# Fitting a nanobody to an anti-sigma factor antagonist

The target is an anti-sigma factor antagonist from an Ignavibacteriales bacterium, or possibly one domain of it.

Target sequence: MHSDLLFDLEEFMTDVVDGIPTLTINIKYPSFKDINEFKNSLNNILCDYNKIIIDFSNCDFIDSVILGAVVIAHKQLQKQGGGILTITSPGKMRFLFGQTGIDRVIMNYDTKAEALESIRV

The binder is a 121-residue nanobody that starts as: QVQLQESGGGLVQAGGSLRLSCAASGRTSGIIQYGWFRQAPGTEREFVAAIIWDDVATYYADSVKGRFTISIDKAKNTVYLQMNSLKPEDTAVYYCAARVEGRGGVRITYWGQGTQVTVSS

In silico complex, binder last:
Amino acid sequence: MHSDLLFDLEEFMTDVVDGIPTLTINIKYPSFKDINEFKNSLNNILCDYNKIIIDFSNCDFIDSVILGAVVIAHKQLQKQGGGILTITSPGKMRFLFGQTGIDRVIMNYDTKAEALESIRV
Amino acid sequence: QVQLQESGGGLVQAGGSLRLSCAASGRTSGIIQYGWFRQAPGTEREFVAAIIWDDVATYYADSVKGRFTISIDKAKNTVYLQMNSLKPEDTAVYYCAARVEGRGGVRITYWGQGTQVTVSS
Repeated sequence: MHSDLLFDLEEFMTDVVDGIPTLTINIKYPSFKDINEFKNSLNNILCDYNKIIIDFSNCDFIDSVILGAVVIAHKQLQKQGGGILTITSPGKMRFLFGQTGIDRVIMNYDTKAEALESIRV
Repeated sequence: QVQLQESGGGLVQAGGSLRLSCAASGRTSGIIQYGWFRQAPGTEREFVAAIIWDDVATYYADSVKGRFTISIDKAKNTVYLQMNSLKPEDTAVYYCAARVEGRGGVRITYWGQGTQVTVSS
């Protein structure tokens, strides 16, 4: 199968469900080397949306530069009545979000379905 | 900013046929490919078929090859999935997907709400 013709996995994938974009990170350890592509993907989506889900469920760890970019974008979106929601898997990522306090600023969910349901209210 | 609406699902006996439709609306000029995916309870969403807008090339999962046919009506922005010789294992929610090339070359996948197909033995 041709990967670029069949919706194959990319390191940064964007999809839209019910008018809500999700940016999925298919990198196990995204770091400072990934920040430019991360910001490019995020900023291009946010040209048309003020709410976004960022799906980190395939990540085991995230560099603080990427987390910082998420917080900055979230605060900017809140000025427009929107914001970022996140998805993390159990384990180190959930622990990281708790320890840094990011989960007190940005809502964090176990699944995409839960995140989408929270927006429908 | 593409909305997709699936239709044509239902209950059918094994060996029977169904035709699914997916109507695209909104900013459809950027769509580069359509696809059908399916998800049975307790499983991951799986690829079924894809069609490329420009050259009308078609691609199929091995499990459906020879039984399912994807086609497109470009004037209506509507993609179809003709499903013949249906088996109980084809039971799933079927999702339409459209891949759009957006700003900065970012590829965005839009998903429909899904239509249930149930194949009884």

The site takes in the target's N-terminal segment, including the helical Leu5, Leu6 and Phe7, a strand from Thr14 to Val17, and a helix carrying Asn44 and Asp48. Numbering is sequential along each chain, with no antibody scheme. All structures and binding effects here are computed, not measured.

Each trial alters the template, meaning the best design so far. Residues belong to the binder unless labelled as the target's.

## CDR2 and the target's N-terminal helix

The first trial is p.Ala50Ile, in the CDR2 loop, where alanine only grazes target Leu6. With this replacement, the binder is predicted to hold the target less firmly. No reliable bound arrangement emerges, so it is only a guess that the branched side chain lacks room.

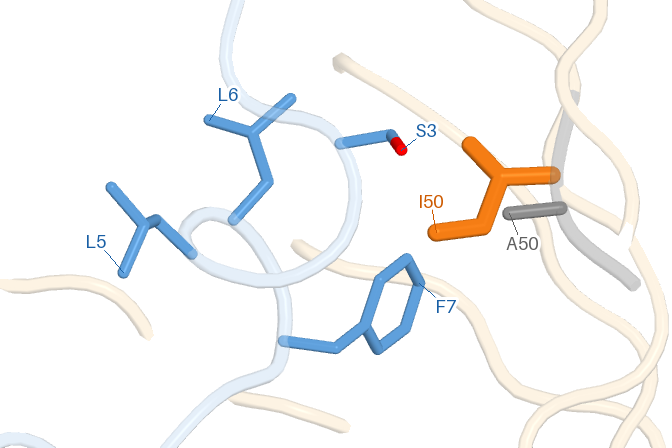
The p.Ala50Ile replacement near target Ser3, Leu5, Leu6 and Phe7, with the old side chain gray, the new one orange and target residues blue. Each close-up shows one of several predicted models, with close polar atoms joined by dashes; the text goes by what most predictions agree on, which may be fewer bonds.

## In and around CDR3

Next, p.Tyr110Ile removes a ring that rests against target Val16. After this replacement, the predicted affinity is lower. The new contacts are uncertain, but a broad ring may cover the valine better than isoleucine can.

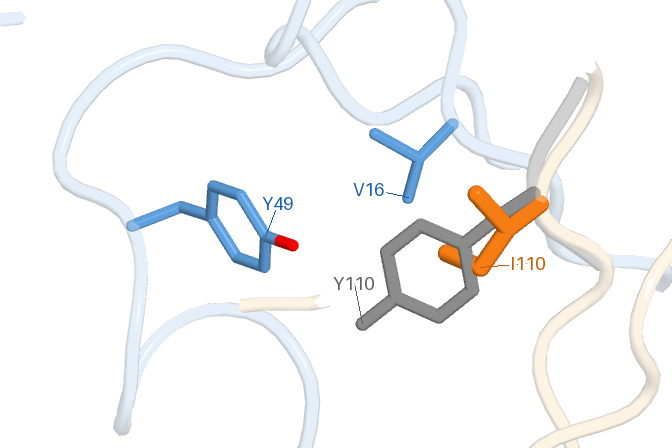
The p.Tyr110Ile replacement beside target Val16 and Tyr49.

The p.Ile108His trial changes a side chain that packs against target Thr14. Owing to this replacement, the modelled complex weakens. The variant cannot be placed with confidence; a flat, polar ring is plausibly a poor substitute for compact hydrocarbon here.

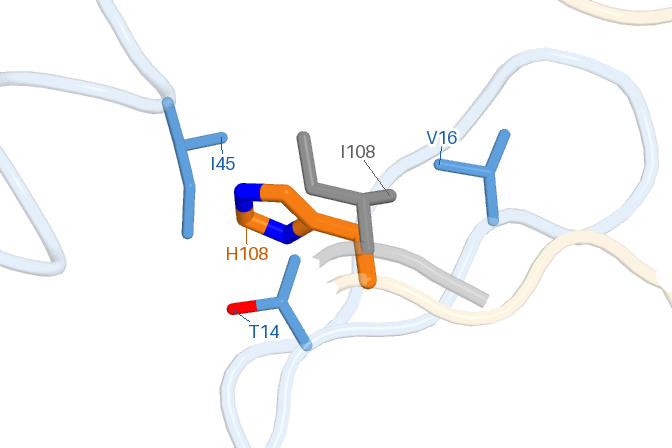
The p.Ile108His variant laid onto the earlier design's pose, with target Thr14, Val16 and Ile45.

In p.Tyr34Gln + p.Arg99Phe, the CDR1 tyrosine just brushes target Phe7, while the arginine lies against that ring and forms a salt bridge with target Glu10. Modelling suggests that the binder loses affinity. There is no trustworthy structure to inspect. Phenylalanine cannot keep the charge pair, but either replacement could be responsible.

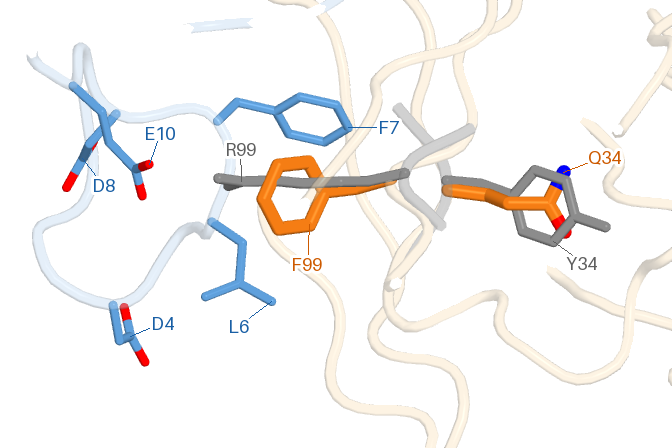
The p.Tyr34Gln + p.Arg99Phe pair near target Leu6, Phe7 and Glu10.

Still on the starting design, p.Thr109Asn alters a residue that touches target Phe7 and Asp15 and makes backbone-to-backbone hydrogen bonds with target Thr14 and Val16. Introduced into this binder, it is a predicted improvement for binding, and it enters the template.

Asn109 keeps those contacts and adds a hydrogen bond to target Asp15, although Arg103 loses its packing against target Cys47. The amide probably reaches the carboxylate more easily than threonine's hydroxyl does.

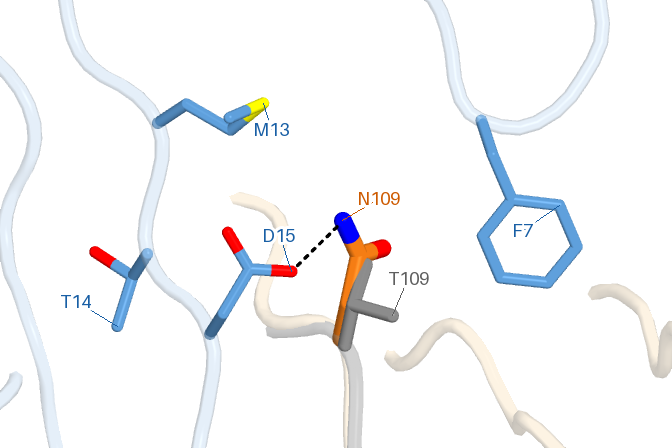
The p.Thr109Asn replacement with target Phe7, Met13, Thr14 and Asp15.

The p.Ala57Ser + p.Arg107His trial pairs a CDR2 alanine that has no stable target contact with an arginine that now only skims target Glu10 and Thr14. According to the structural model, the pair increases binding, and both replacements are carried forward.

His107 hydrogen-bonds to target Glu10, while Ser57 still has no lasting partner. That points toward the histidine, though the trial does not separate the two.

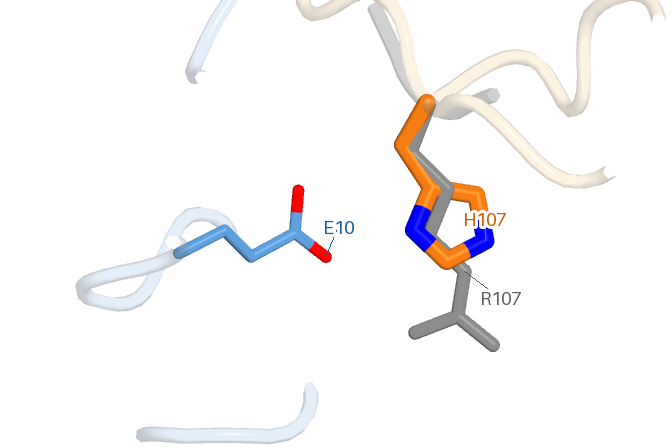
The p.Arg107His replacement beside target Glu10.

In p.Ala97Gly + p.Arg99Ser, both original residues press on target Phe7, and the arginine also pairs with target Glu10. With these replacements, the binder is expected to hold the target far less firmly. Its position is uncertain. Shortening both side chains presumably uncovers the target's ring while removing the salt bridge, but their shares of the loss are unknown.

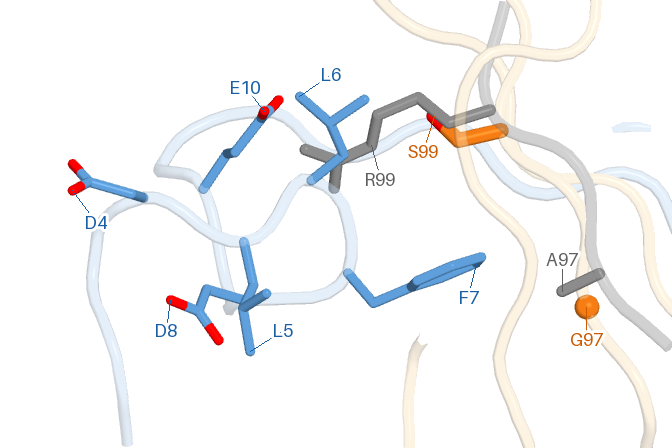
The p.Ala97Gly + p.Arg99Ser pair near target Leu5, Leu6, Phe7 and Glu10.

The p.Ile108Tyr trial returns to the isoleucine against target Thr14. After this replacement, the computed affinity is much lower. As with histidine, no dependable complex emerges, which suggests that this spot beside the target's strand accommodates rings poorly.

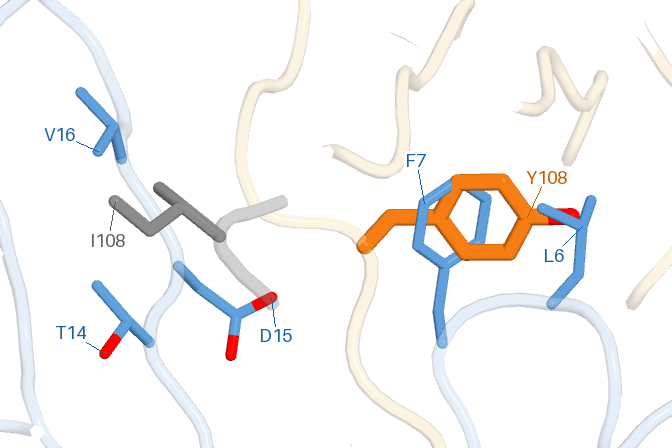
The p.Ile108Tyr variant laid onto the earlier design's pose, with target Phe7, Thr14, Asp15 and Val16.

## CDR1 beside the target's Leu5 and Leu6

The p.Gln33Arg trial changes a residue that hydrogen-bonds to the backbone of target Leu5 and nestles against target Leu5 and Leu6. Owing to the replacement, the complex is predicted to weaken.

Arg33 keeps only the contact with target Leu6. Elsewhere, Arg103 loses its backbone hydrogen bond to target Asn44, and Asn109 comes off target Phe7. The longer, charged side chain may shift how the whole binder sits.

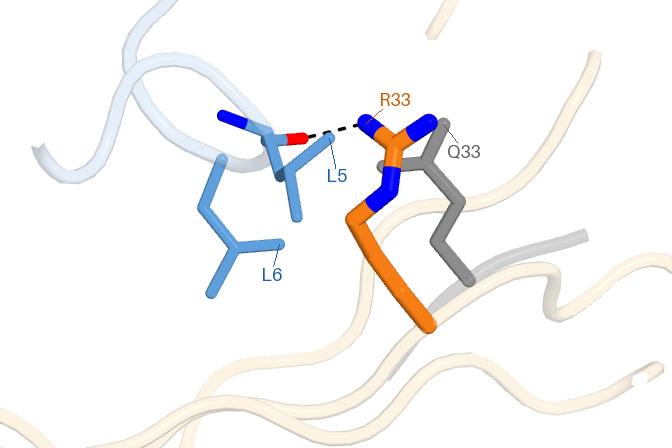
The p.Gln33Arg replacement with target Leu5 and Leu6.

Next door, p.Tyr34Trp enlarges a ring that scarcely reaches target Leu6. Modelling suggests that the binder retains about the same affinity, so the template keeps tyrosine.

Trp34 only grazes target Phe7. Arg103 gains a salt bridge with target Asp48 while Gln33 loses its hydrogen bond to target Leu5, changes that may cancel out.

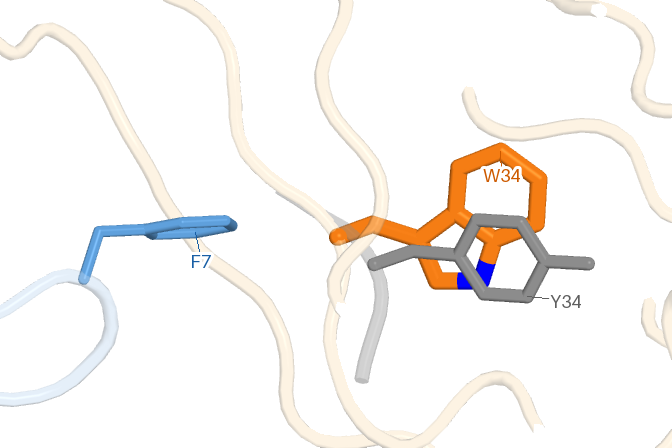
The p.Tyr34Trp replacement near target Phe7.

## CDR3 between the target's Phe7 and its strand

In p.Ala97Ile + p.Asn109Tyr, both original residues touch target Phe7, and the asparagine also bonds to the target's strand backbone and Asp15. Introduced together, the replacements are predicted to be roughly neutral for binding, and neither is kept.

Both new residues still meet target Phe7. Tyr109 preserves the backbone pairing, reaches target Met13 and Glu10, and hydrogen-bonds to the latter. However, positions 109 and 111 both lose their hydrogen bonds to target Asp15, so the trade may simply be even.

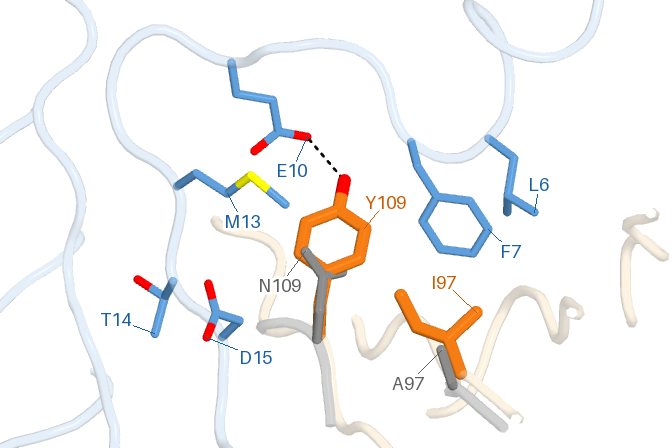
The p.Ala97Ile + p.Asn109Tyr pair with target Phe7, Glu10, Met13 and Asp15.

## Facing the target's N-terminus

The p.Gly35Leu + p.Tyr59Phe trial changes a glycine lightly touching target Leu6 and Phe7, and a tyrosine lying against target Met1 and Leu5. According to the structural model, the pair greatly decreases binding. The variant has no reliable placement. Leucine might crowd a space that suits glycine, but the lost tyrosine hydroxyl cannot be ruled out.

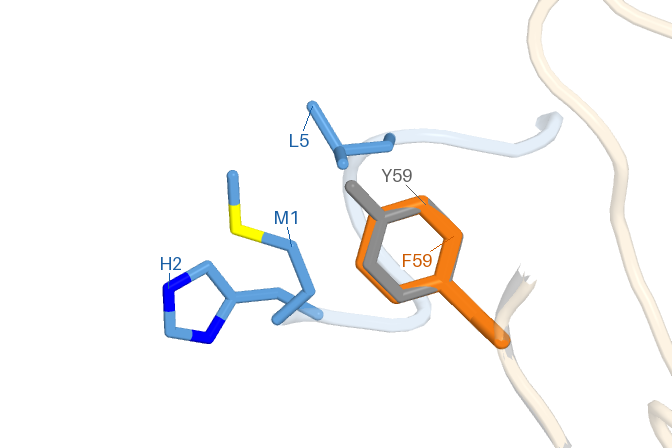
The p.Tyr59Phe replacement, with the variant laid onto the earlier design's pose, near target Met1, His2 and Leu5.

The p.Tyr59Thr trial changes only that tyrosine, taking its ring away from target Met1 and Leu5. With this replacement, the binder is predicted to hold the target more firmly, and Thr59 joins the template.

Threonine hydrogen-bonds to target Ser3, while Gln33 gives up its bond to the backbone of target Leu5. A short polar side chain apparently suits this terminal loop better than a large ring.

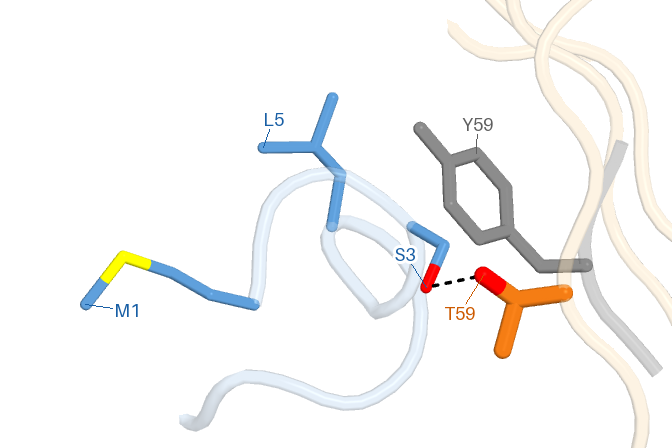
The p.Tyr59Thr replacement with target Met1, Ser3 and Leu5.

## CDR1 and CDR3 across the site

In p.Gly102Gln + p.Ile108Met, the glycine has marginal contact with target Asn44 and the isoleucine sits on target Thr14. After these replacements, the predicted affinity is far lower.

Gln102 remains marginal, and Met108 touches target Tyr49 as well as Thr14, so the contacts do not explain the drop. The loop may need glycine's backbone freedom, isoleucine's branched shape, or both.

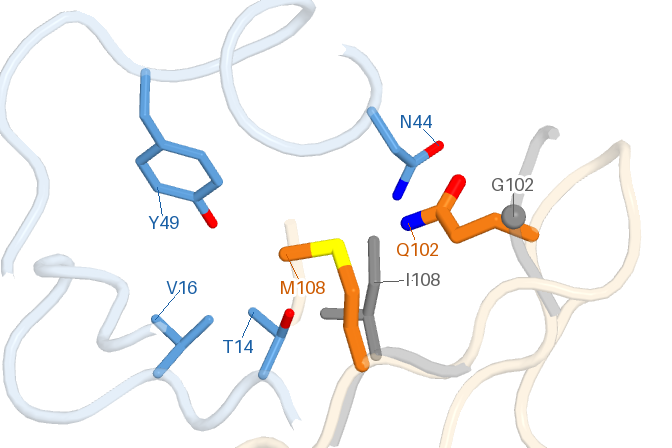
The p.Gly102Gln + p.Ile108Met pair with target Thr14, Val16, Asn44 and Tyr49.

The p.Tyr34Leu trial revisits the ring that brushes target Leu6. Owing to this replacement, the modelled complex weakens.

Leu34 makes no consistent target contact, and His107 loses its hydrogen bond to target Glu10, although Arg103 picks up target Cys47. Since tryptophan is tolerated here, an aromatic ring may help by supporting the binder's own loops.

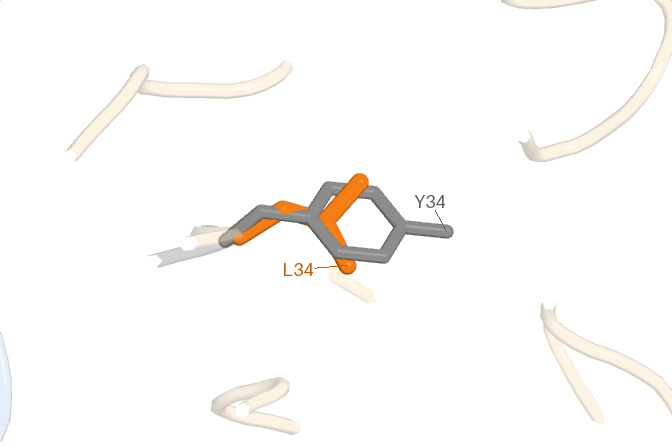
The p.Tyr34Leu replacement, with no target residue close enough to be drawn.

In CDR1, p.Arg27Tyr changes an arginine that forms a salt bridge with target Asp48. Modelling suggests that the binder loses affinity.

Tyr27 finds no steady partner, and Gln1 loses its hydrogen bond to the backbone of target Asp48. Phe37 and Arg99 leave target Leu6, while Gln33 and Arg99 gain contact with target Phe7. The missing charge pair is a likely cause.

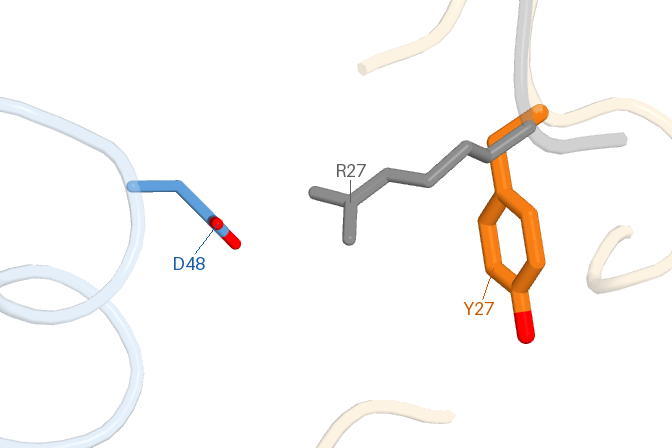
The p.Arg27Tyr replacement near target Asp48.

The p.Arg27His trial puts a smaller ring in place of the same partner of target Asp48. Introduced into this binder, it is a predicted setback for binding. His27 also makes no lasting contact. Histidine is short and mostly uncharged at neutral pH, so both trials suggest that arginine's reach and charge matter.

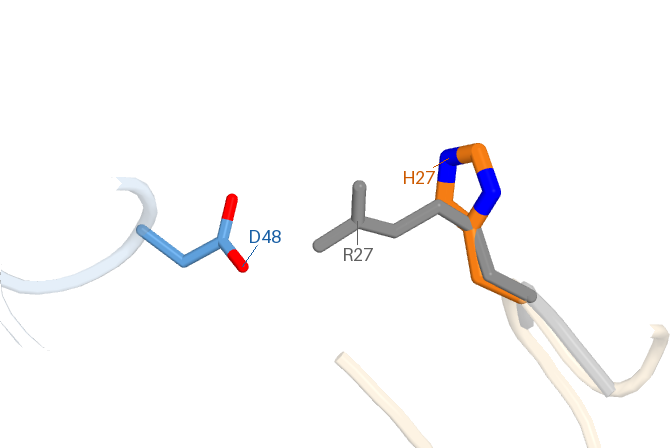
The p.Arg27His replacement near target Asp48.

In p.Arg103Pro + p.His107Arg, the original arginine makes a backbone hydrogen bond to target Asn44, and the histidine bonds to target Glu10. According to the structural model, the pair decreases binding.

Arg107 forms a salt bridge with target Glu10, but Pro103 hardly meets target Asn44. Proline restricts the backbone and lacks an amide hydrogen, which may outweigh the new charge pair, though neither replacement is tested alone.

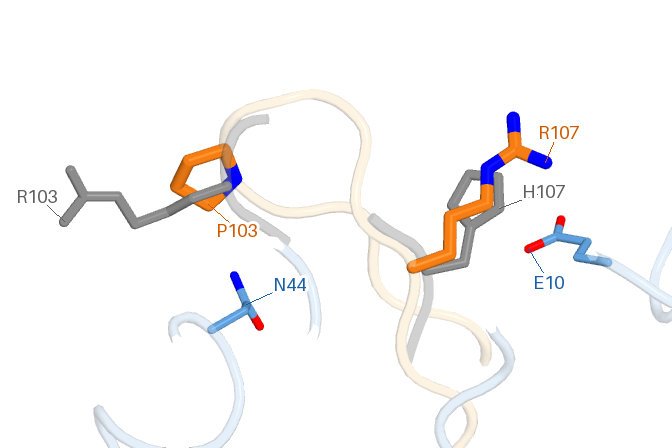
The p.Arg103Pro + p.His107Arg pair with target Glu10 and Asn44.

## The whole interface

The best design carries p.Ala57Ser + p.Tyr59Thr + p.Arg107His + p.Thr109Asn. It is predicted to bind far better than the starting nanobody, and its interface is modelled with confidence.

Final sequence: QVQLQESGGGLVQAGGSLRLSCAASGRTSGIIQYGWFRQAPGTEREFVAAIIWDDVSTTYADSVKGRFTISIDKAKNTVYLQMNSLKPEDTAVYYCAARVEGRGGVHINYWGQGTQVTVSS

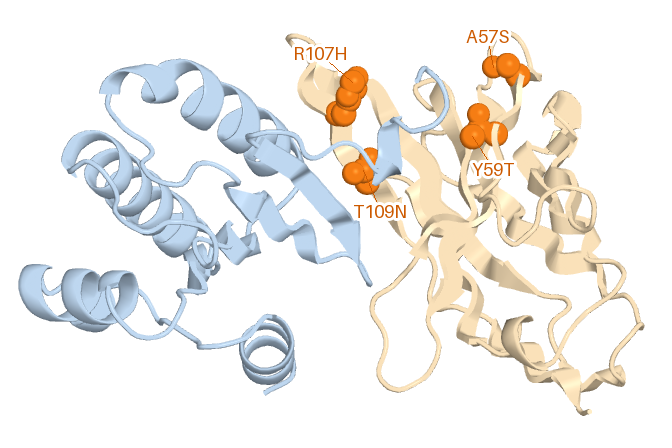
The whole final complex, with the target pale blue, the binder pale orange and the side chains that differ from the start as orange spheres.

The predictions favor a binder that pairs its backbone with the target's Thr14 to Val16 strand through positions 109 and 111. Along that stretch they favor isoleucine at 108, an aromatic ring at 110, and a side chain at 109 that can hydrogen-bond to a nearby acid, as asparagine does with target Asp15.

They also favor partners for the target's other acids: Arg99 and His107 for target Glu10, and Arg27 for target Asp48. Gln33, Phe37 and Arg99 cover the target's hydrophobic N-terminal helix, while a small hydroxyl-bearing residue at 59 meets target Ser3. Position 34 does best when aromatic, despite its slight contact.

The predicted liabilities are rings at 108, isoleucine at 50 or 110, arginine at 33 and loss of the charge at 27. On the weaker evidence of paired replacements, the predictions also favor keeping Arg99, leaving Gly35 and Gly102 small, and avoiding proline at 103.